Client: The target is an archaeal DNA topoisomerase I: MSCKICGRRAKSEFCRRHEEAYKSILEVYREWQEAMSISWREYLEEIAKNPYSGRWVKDVASYLLSKSAAEEKR

The starting nanobody, numbered sequentially, is: EVQLVESGGGLVQPGGSLTLSCAASGSISSIYFEAWYRQAPGKKRELVAGIRSNGNTNYADSVKGRFTISRDNAKNSVYLQMNSLRAEDTAVYYCAVASERNLLHIHWGQGTLVTVSS

Modelled complex:
């Protein structure tokens, strides 16, 4: 399979680096959601807009936001 | 590097009050959110209160109306005002911080003990 973000070889929807970033985003969201009462979309927006976010997490957050926007238009 | 200094814990009688403080050294302007958690012996750590950089607050149901979280940007500090304390509020209270420099890493303080006992 090919990574949905970068087209590299993937075992699943994402390549290894993007998959690791995705898992990190999910894991930390549990802590953020409870403490800040933050929605999934708002959390992804905070990651994507932050200039200190690493490339891999920024890629994943931006992909997920663009996917959600496309689904809303359907 | 963010370093956290917690203070204000101690022994207090039921119905009493305490103010906990958490001072974050270094880049206070880069702190994105702060929260207080607590852990009693034999229990899981639980959220008490959180405050976002935009001022929005969140409270556990068990403390609503009794506890107030606030932030003093001039002193680079966050506070937890605890009123009408009960025996069940006895726990180690932890400050937790996420800086804008790494939103995916939460920094934890070492904790301050609050004991509510007659």
């Amino acid at each position: 399979m090919s990574c949905k973000i970068c087209g590299r070889r993937a075992k699943s929807e994402f390549c290894r680096r993007h998959e690791e970033a995705y898992k990190s985003i999910l894991e930390v969201y549990r802590e953020w959601q409870e403490a800040m009462s933050i929605s999934w979309r708002e959390y992804l927006e905070e990651i994507a807009k932050n200039p200190y976010s690493g490339r891999w997490v920024k890629d994943v957050a931006s992909y997920l936001l663009s996917k959600s926007a496309a689904e809303e238009k359907r | 590097e963010v370093q956290l200094v917690e203070s204000g814990g101690g022994l207090v009688q039921p119905g009493g009050s305490l103010t906990l403080s958490c001072a974050a050294s270094g880049s206070i302007s880069s702190i994105y959110f702060e929260a207080w958690y607590r852990q009693a012996p034999g229990k899981k750590r639980e959220l008490v209160a959180g405050i976002r950089s935009n001022g929005n607050t969140n409270y556990a149901d068990s403390v609503k109306g009794r506890f107030t979280i606030s932030r003093d940007n001039a002193k680079n500090s966050v506070y937890l005002q605890m009123n009408s304390l009960r025996a069940e509020d006895t726990a180690v209270y932890y400050c937790a911080v996420a800086s804008e420099r790494n939103l995916l890493h939460i920094h934890w303080g070492q904790g301050t003990l609050v004991t509510v006992s007659s």

Consultant: All structures and binding effects discussed here are predicted, not measured.

Client: What comes of changing the binder's Phe33 to Val, Ser53 to Arg and Arg101 to Lys, one in each CDR?

Consultant: The set is predicted to be neutral, so the starting design remains the baseline. Val33 keeps the target's Trp32 and Met36 but loses its Ala35. Lys101 lies against target Tyr52 as arginine does, and binder position 53 has no lasting contact either way.

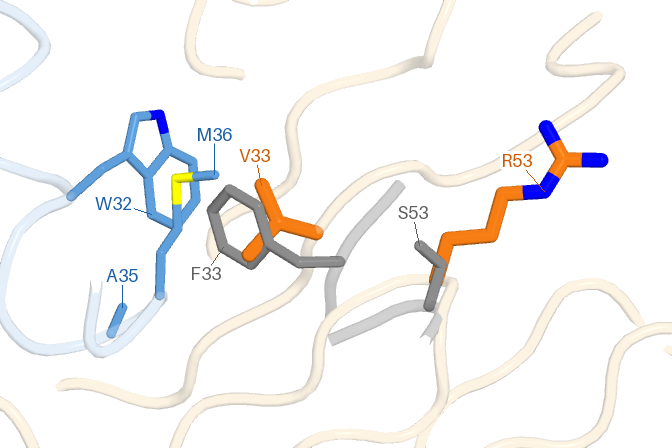
Phe33 to Val and Ser53 to Arg, with old side chains gray, new ones orange, and target Trp32, Ala35 and Met36 blue. These views use one predicted model apiece and draw its polar contacts as dashes; a bond that most other predictions lack is treated as absent in the text.

Client: And Arg52 to Met in CDR2, with Leu103 to Arg and Leu104 to Asp in CDR3?

Consultant: Far inferior by the score, with no reliable binding arrangement. Baseline Arg52 pairs with target Glu42, Leu103 touches target Trp32 and Asn50, and Leu104 covers the target's hydrophobic patch of Ile25, Val28, Ile47 and Val57. Burying a charge there is probably costly, though no substitution is isolated.

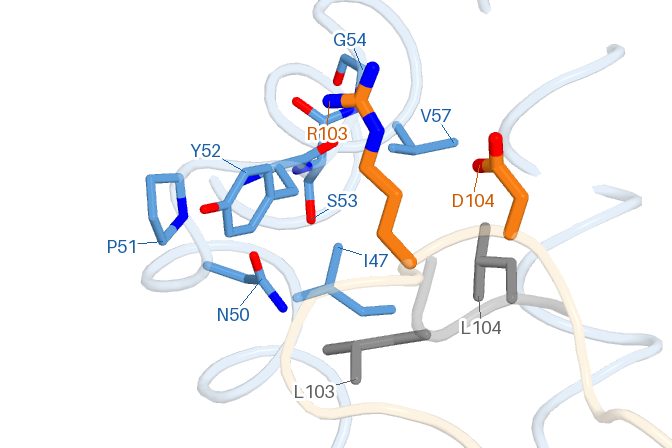
Leu103 to Arg and Leu104 to Asp, overlaid on the baseline pose, with target Ile47, Asn50 and Val57.

Client: What about Glu100 to Ile, Leu104 to Val and Ile106 to Arg, all in CDR3?

Consultant: This variant is superior by the score and becomes the baseline. The binder shifts, and Ile100 trades a backbone hydrogen bond to target Asn50 for packing against target Ile47, Ser53 and Val57. Val104 sits against target Ser24, Ile25 and Val28, while Arg106 adds a salt bridge to target Glu31. Both nonpolar burial and charge pairing may contribute.

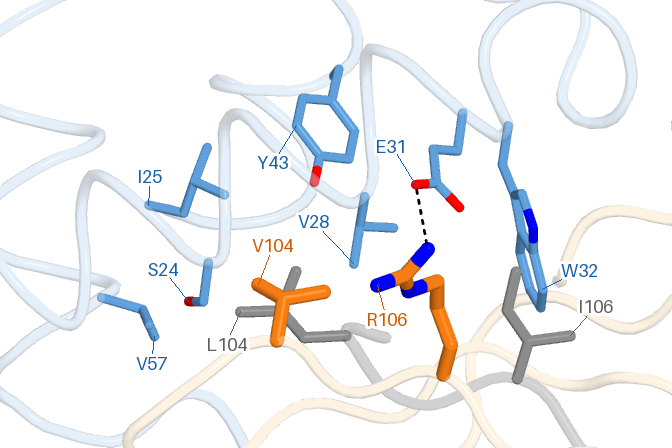
Leu104 to Val and Ile106 to Arg, with target Ser24, Ile25, Val28 and Glu31.

Client: From there, Ser29 to Ile in CDR1, Asn58 to Lys in CDR2 and Val104 to Leu?

Consultant: The prediction is strongly deleterious. In the baseline, Ser29 touches target Tyr52, Asn58 hydrogen-bonds to the backbone of target Glu34, and Val104 meets target Ser24. The variant cannot be placed confidently, so the cause is unclear.

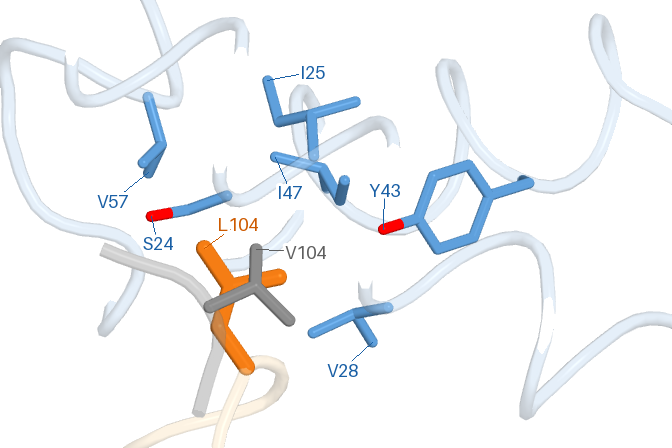
Val104 to Leu, with target Ser24, Ile25 and Val28.

Client: Ser29 to Met, Gly50 to Ile and Arg101 to Leu?

Consultant: These are much inferior by the score and yield no dependable complex. Gly50 in CDR2 just grazes target Ala35, so a branched side chain may not fit. Arg101's backbone bond to target Gly54 could also be disturbed.

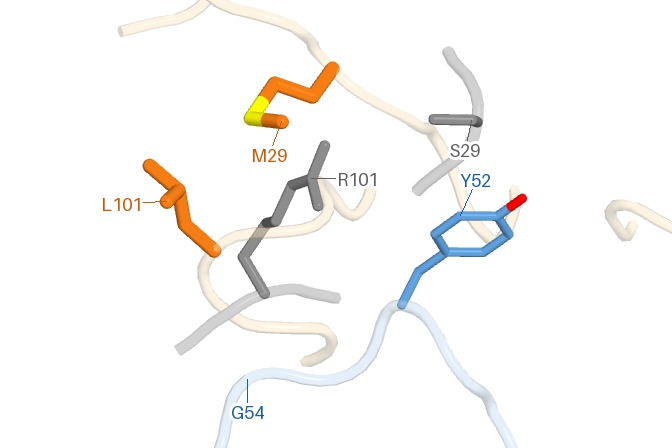
Arg101 to Leu and Ser29 to Met, with target Tyr52 and Gly54.

Client: How does Arg52 to Lys fare alone?

Consultant: It is predicted to be deleterious. Arginine bridges the target's Glu42 and Glu46 and lies against its Met36 and Ile38, whereas lysine keeps only Glu46 and Met36. In this pose, arginine's broader charged group seems better able to span both acids.

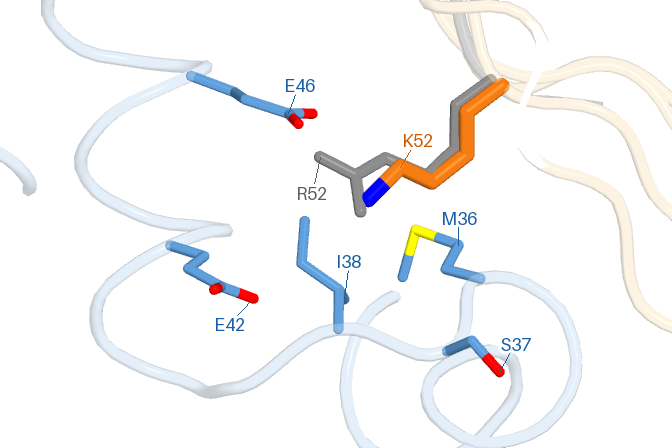
Arg52 to Lys, with target Met36, Ile38, Glu42 and Glu46.

Client: Ser29 to Gly, Tyr32 to His and Val104 to Gly?

Consultant: By the score they are far inferior, and no convincing pose emerges. The replaced residues touch target Tyr52, Met36 and the hydrophobic patch, respectively. The glycines plausibly remove packing and loosen both loops.

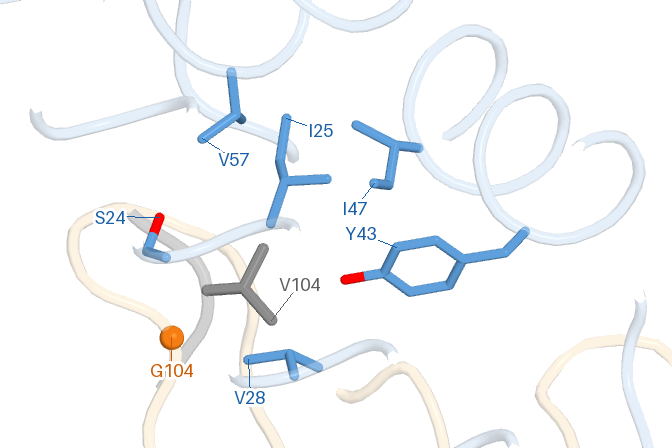
Val104 to Gly, with target Ser24, Ile25 and Val28.

Client: Arg52 to Ser, with Ala96 to Ile and Ala98 to Ser in CDR3?

Consultant: That combination is inferior by the score. Ser52 touches target Trp32 but makes neither salt bridge, and positions 96 and 98 both lose their contact with that tryptophan. Either loss could matter.

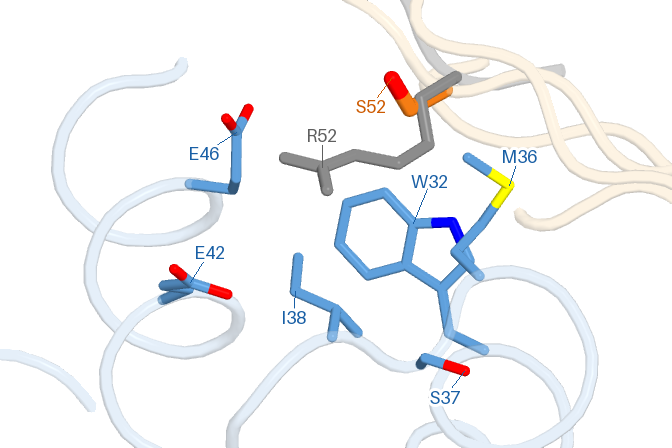
Arg52 to Ser, with target Trp32, Glu42 and Glu46.

Client: Leu103 to Pro by itself?

Consultant: It comes out deleterious in the prediction. Leucine spans target Glu20, Ala21 and Ser24, while proline reaches only Ser24. Binder Ile100 also leaves target Val57, suggesting that the loop adjusts unfavorably in this pose.

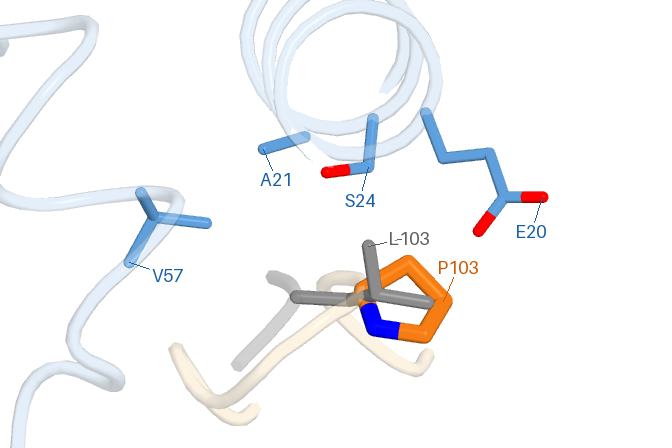
Leu103 to Pro, with target Glu20, Ala21 and Ser24.

Client: Tyr32 to Arg, Asn54 to Leu and His107 to Trp, across the three CDRs?

Consultant: The score rates this variant inferior. Arg32 gives up tyrosine's packing against target Met36, Leu54 puts a nonpolar group beside the target's charged Glu46, and Trp107 finds no steady partner. Binder Arg52 also loses its bridge to target Glu42.

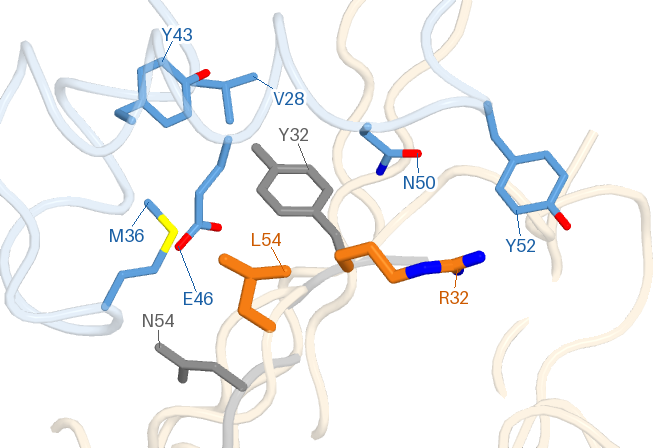
Tyr32 to Arg and Asn54 to Leu, with target Met36, Glu46, Asn50 and Tyr52.

Client: What if the only substitution is Ile100 to Glu?

Consultant: That is predicted to be strongly deleterious. Packing against target Ile47, Ser53 and Val57 gives way to a backbone hydrogen bond to target Asn50. This isolated reversal suggests that a hydrophobic residue at 100 matters to the baseline's advantage.

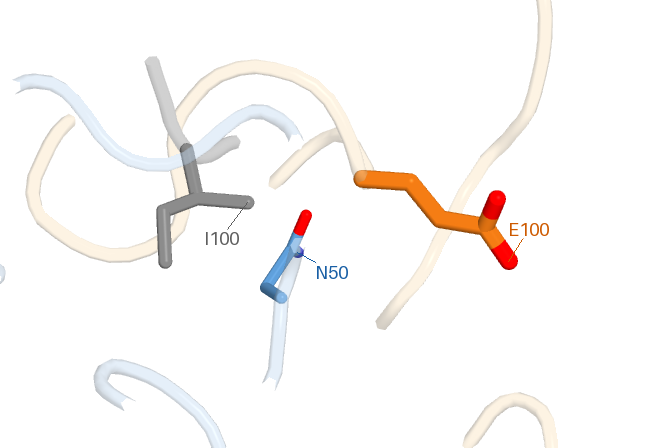
Ile100 to Glu near target Asn50, with the baseline binder overlaid on the new pose.

Client: Asn102 to Asp, Val104 to Leu and Arg106 to Ile?

Consultant: Together they are far inferior by the score. The binder shifts, Asp102 loses asparagine's contact with target Trp56, and Ile106 cannot form the salt bridge to target Glu31. Leu104 stays on the patch but lacks the backbone bond to target Ser24.

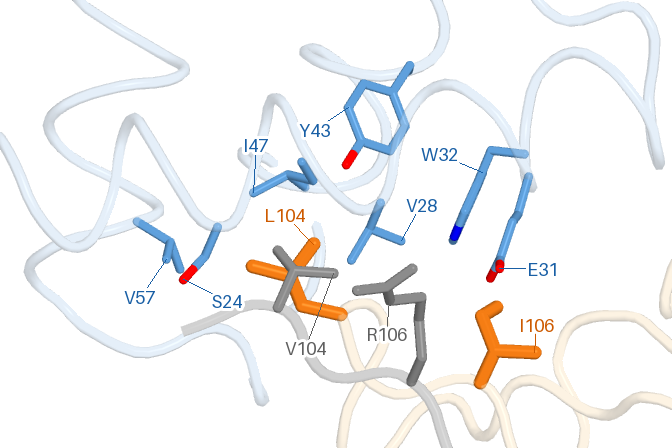
Val104 to Leu and Arg106 to Ile, with target Ser24, Val28, Glu31 and Val57.

Client: Ala96 to Tyr, Arg101 to Ile and Asn102 to Tyr?

Consultant: A strongly deleterious effect is predicted, without a trustworthy pose. The original residues meet target Trp32, Gly54 and Trp56, respectively. Two added aromatic rings may crowd CDR3, but that is conjecture.

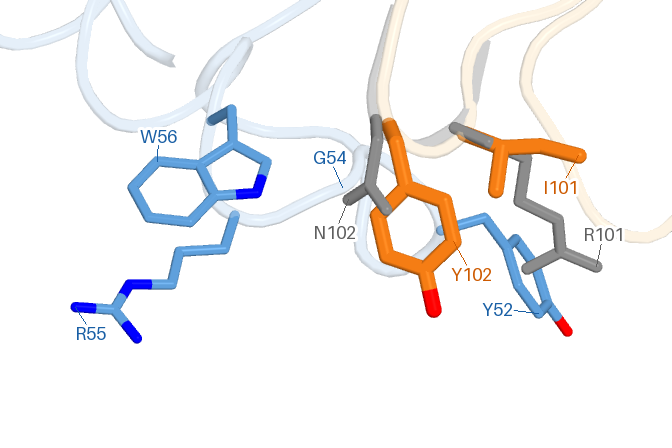
Asn102 to Tyr and Arg101 to Ile, with target Tyr52, Gly54 and Trp56.

Client: And Ala98 to Val?

Consultant: It is predicted to be beneficial and joins the baseline. Valine keeps alanine's contact with target Trp32 and also reaches target Val28, probably filling a small nonpolar space beside the helix.

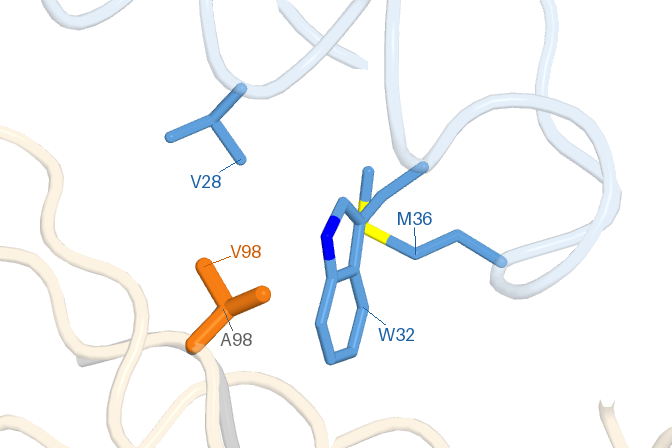
Ala98 to Val, with target Val28 and Trp32.

Client: What about Arg52 to Lys, Leu103 to Pro and Arg106 to Ile together?

Consultant: The trio is superior by the score and is carried forward. The binder repositions, with Pro103 now against target Ile47 and its backbone hydrogen-bonded to target Trp32. Lys52 holds target Met36 and Ile106 touches target Val28 and Glu31, though the salt bridges at both positions disappear. The lysine and proline are each deleterious alone on the previous baseline, so their effects apparently depend on pose and neighbors.

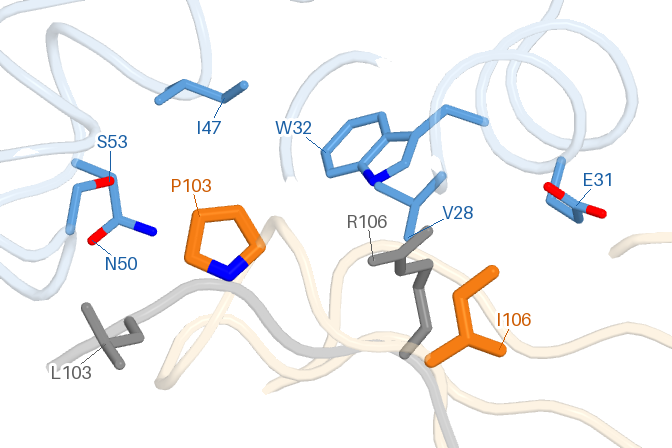
Leu103 to Pro and Arg106 to Ile, with target Val28, Glu31, Trp32 and Ile47, and the earlier binder overlaid on the new pose.

Client: Tyr32 to Asn, Lys52 to Tyr and Val104 to Met?

Consultant: This variant is far inferior by the score. The pose moves, and Asn32 keeps the hydrogen bond to target Asn50 but loses the packing against target Trp32. Tyr52 drops the bond to the backbone of target Met36. Met104 still covers the patch, and no single substitution can be blamed.

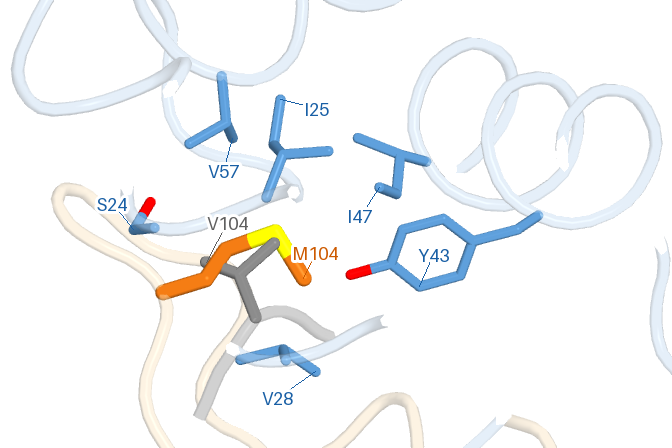
Val104 to Met, with target Ile25, Val28, Tyr43, Ile47 and Val57.

Client: Tyr32 to Trp alone?

Consultant: It is predicted to be strongly deleterious. The new ring lies against target Trp32 and Glu46 but lacks tyrosine's hydrogen bond to target Asn50. Binder Lys52 and Pro103 lose their hydrogen bonds too, so the extra bulk may unsettle the wider interface.

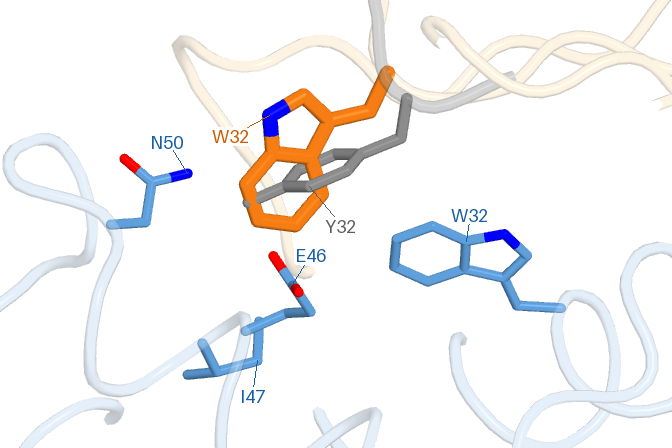
Binder Tyr32 to Trp, with target Trp32, Glu46 and Asn50.

Client: Tyr32 to Trp with Ile100 to Pro and Arg101 to Lys?

Consultant: Again much inferior by the score, now without a credible pose. Baseline Ile100 and Arg101 both touch target Tyr52, and proline might disrupt Ile100's backbone bond to target Asn50. The tryptophan alone could account for much of the drop.

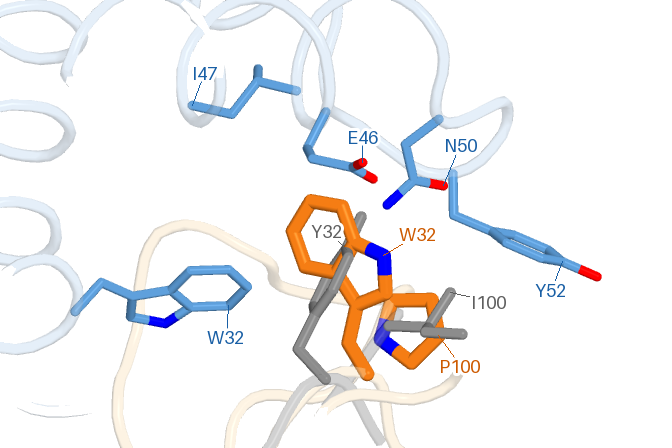
Binder Tyr32 to Trp and Ile100 to Pro, with target Trp32, Asn50 and Tyr52.

Client: Tyr32 to Ala, Ile100 to Glu and Val104 to Leu?

Consultant: They are predicted to be deleterious. Ala32 still touches target Trp32 but loses the bond to target Asn50, and Glu100 keeps its backbone bond while leaving target Tyr52. Leu104 adds target Val28, apparently without compensating.

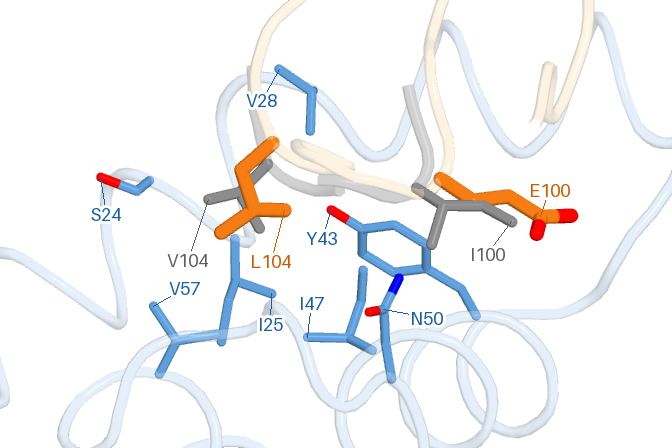
Val104 to Leu and Ile100 to Glu, with target Ile25, Val28, Ile47 and Asn50.

Client: Which design is best overall?

Consultant: The one carrying Arg52 to Lys, Ala98 to Val, Glu100 to Ile, Leu103 to Pro and Leu104 to Val, which is far superior to the start by the score: EVQLVESGGGLVQPGGSLTLSCAASGSISSIYFEAWYRQAPGKKRELVAGIKSNGNTNYADSVKGRFTISRDNAKNSVYLQMNSLRAEDTAVYYCAVVSIRNPVHIHWGQGTLVTVSS

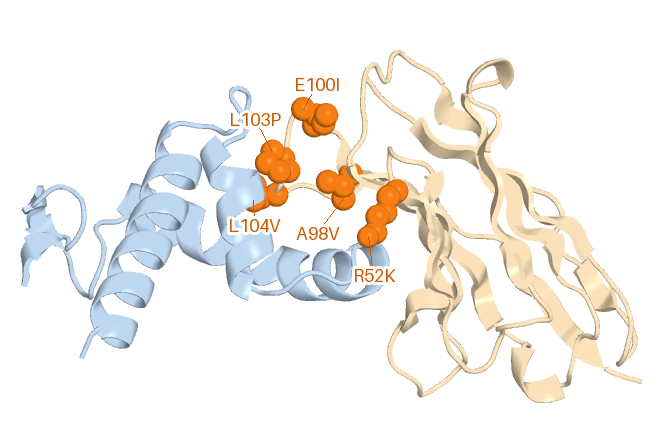
The final complex, with the target pale blue, the binder pale orange and side chains that differ from the start as orange spheres.

Client: What does this target want from a binder?

Consultant: The predictions favor a largely nonpolar CDR3 contact surface: Val98 against target Trp32, Ile100 against target Tyr52, and Pro103, Val104 and Ile106 over the hydrophobic patch. In CDR1 they favor Tyr32, which combines ring packing with a hydrogen bond to target Asn50, while position 33 appears to tolerate Phe or Val. Polar Lys52 and Asn58 bond to the target's backbone, and framework Tyr37, Arg45 and Trp108 surround target Glu31.

They disfavor glutamate at binder position 100 and tryptophan at 32, and, less certainly, charge or glycine at 104 and bulk at 50 or 96. Lys52 and Pro103 are favored only as a set with Ile106 on the Val98 background, so such substitutions are best judged together.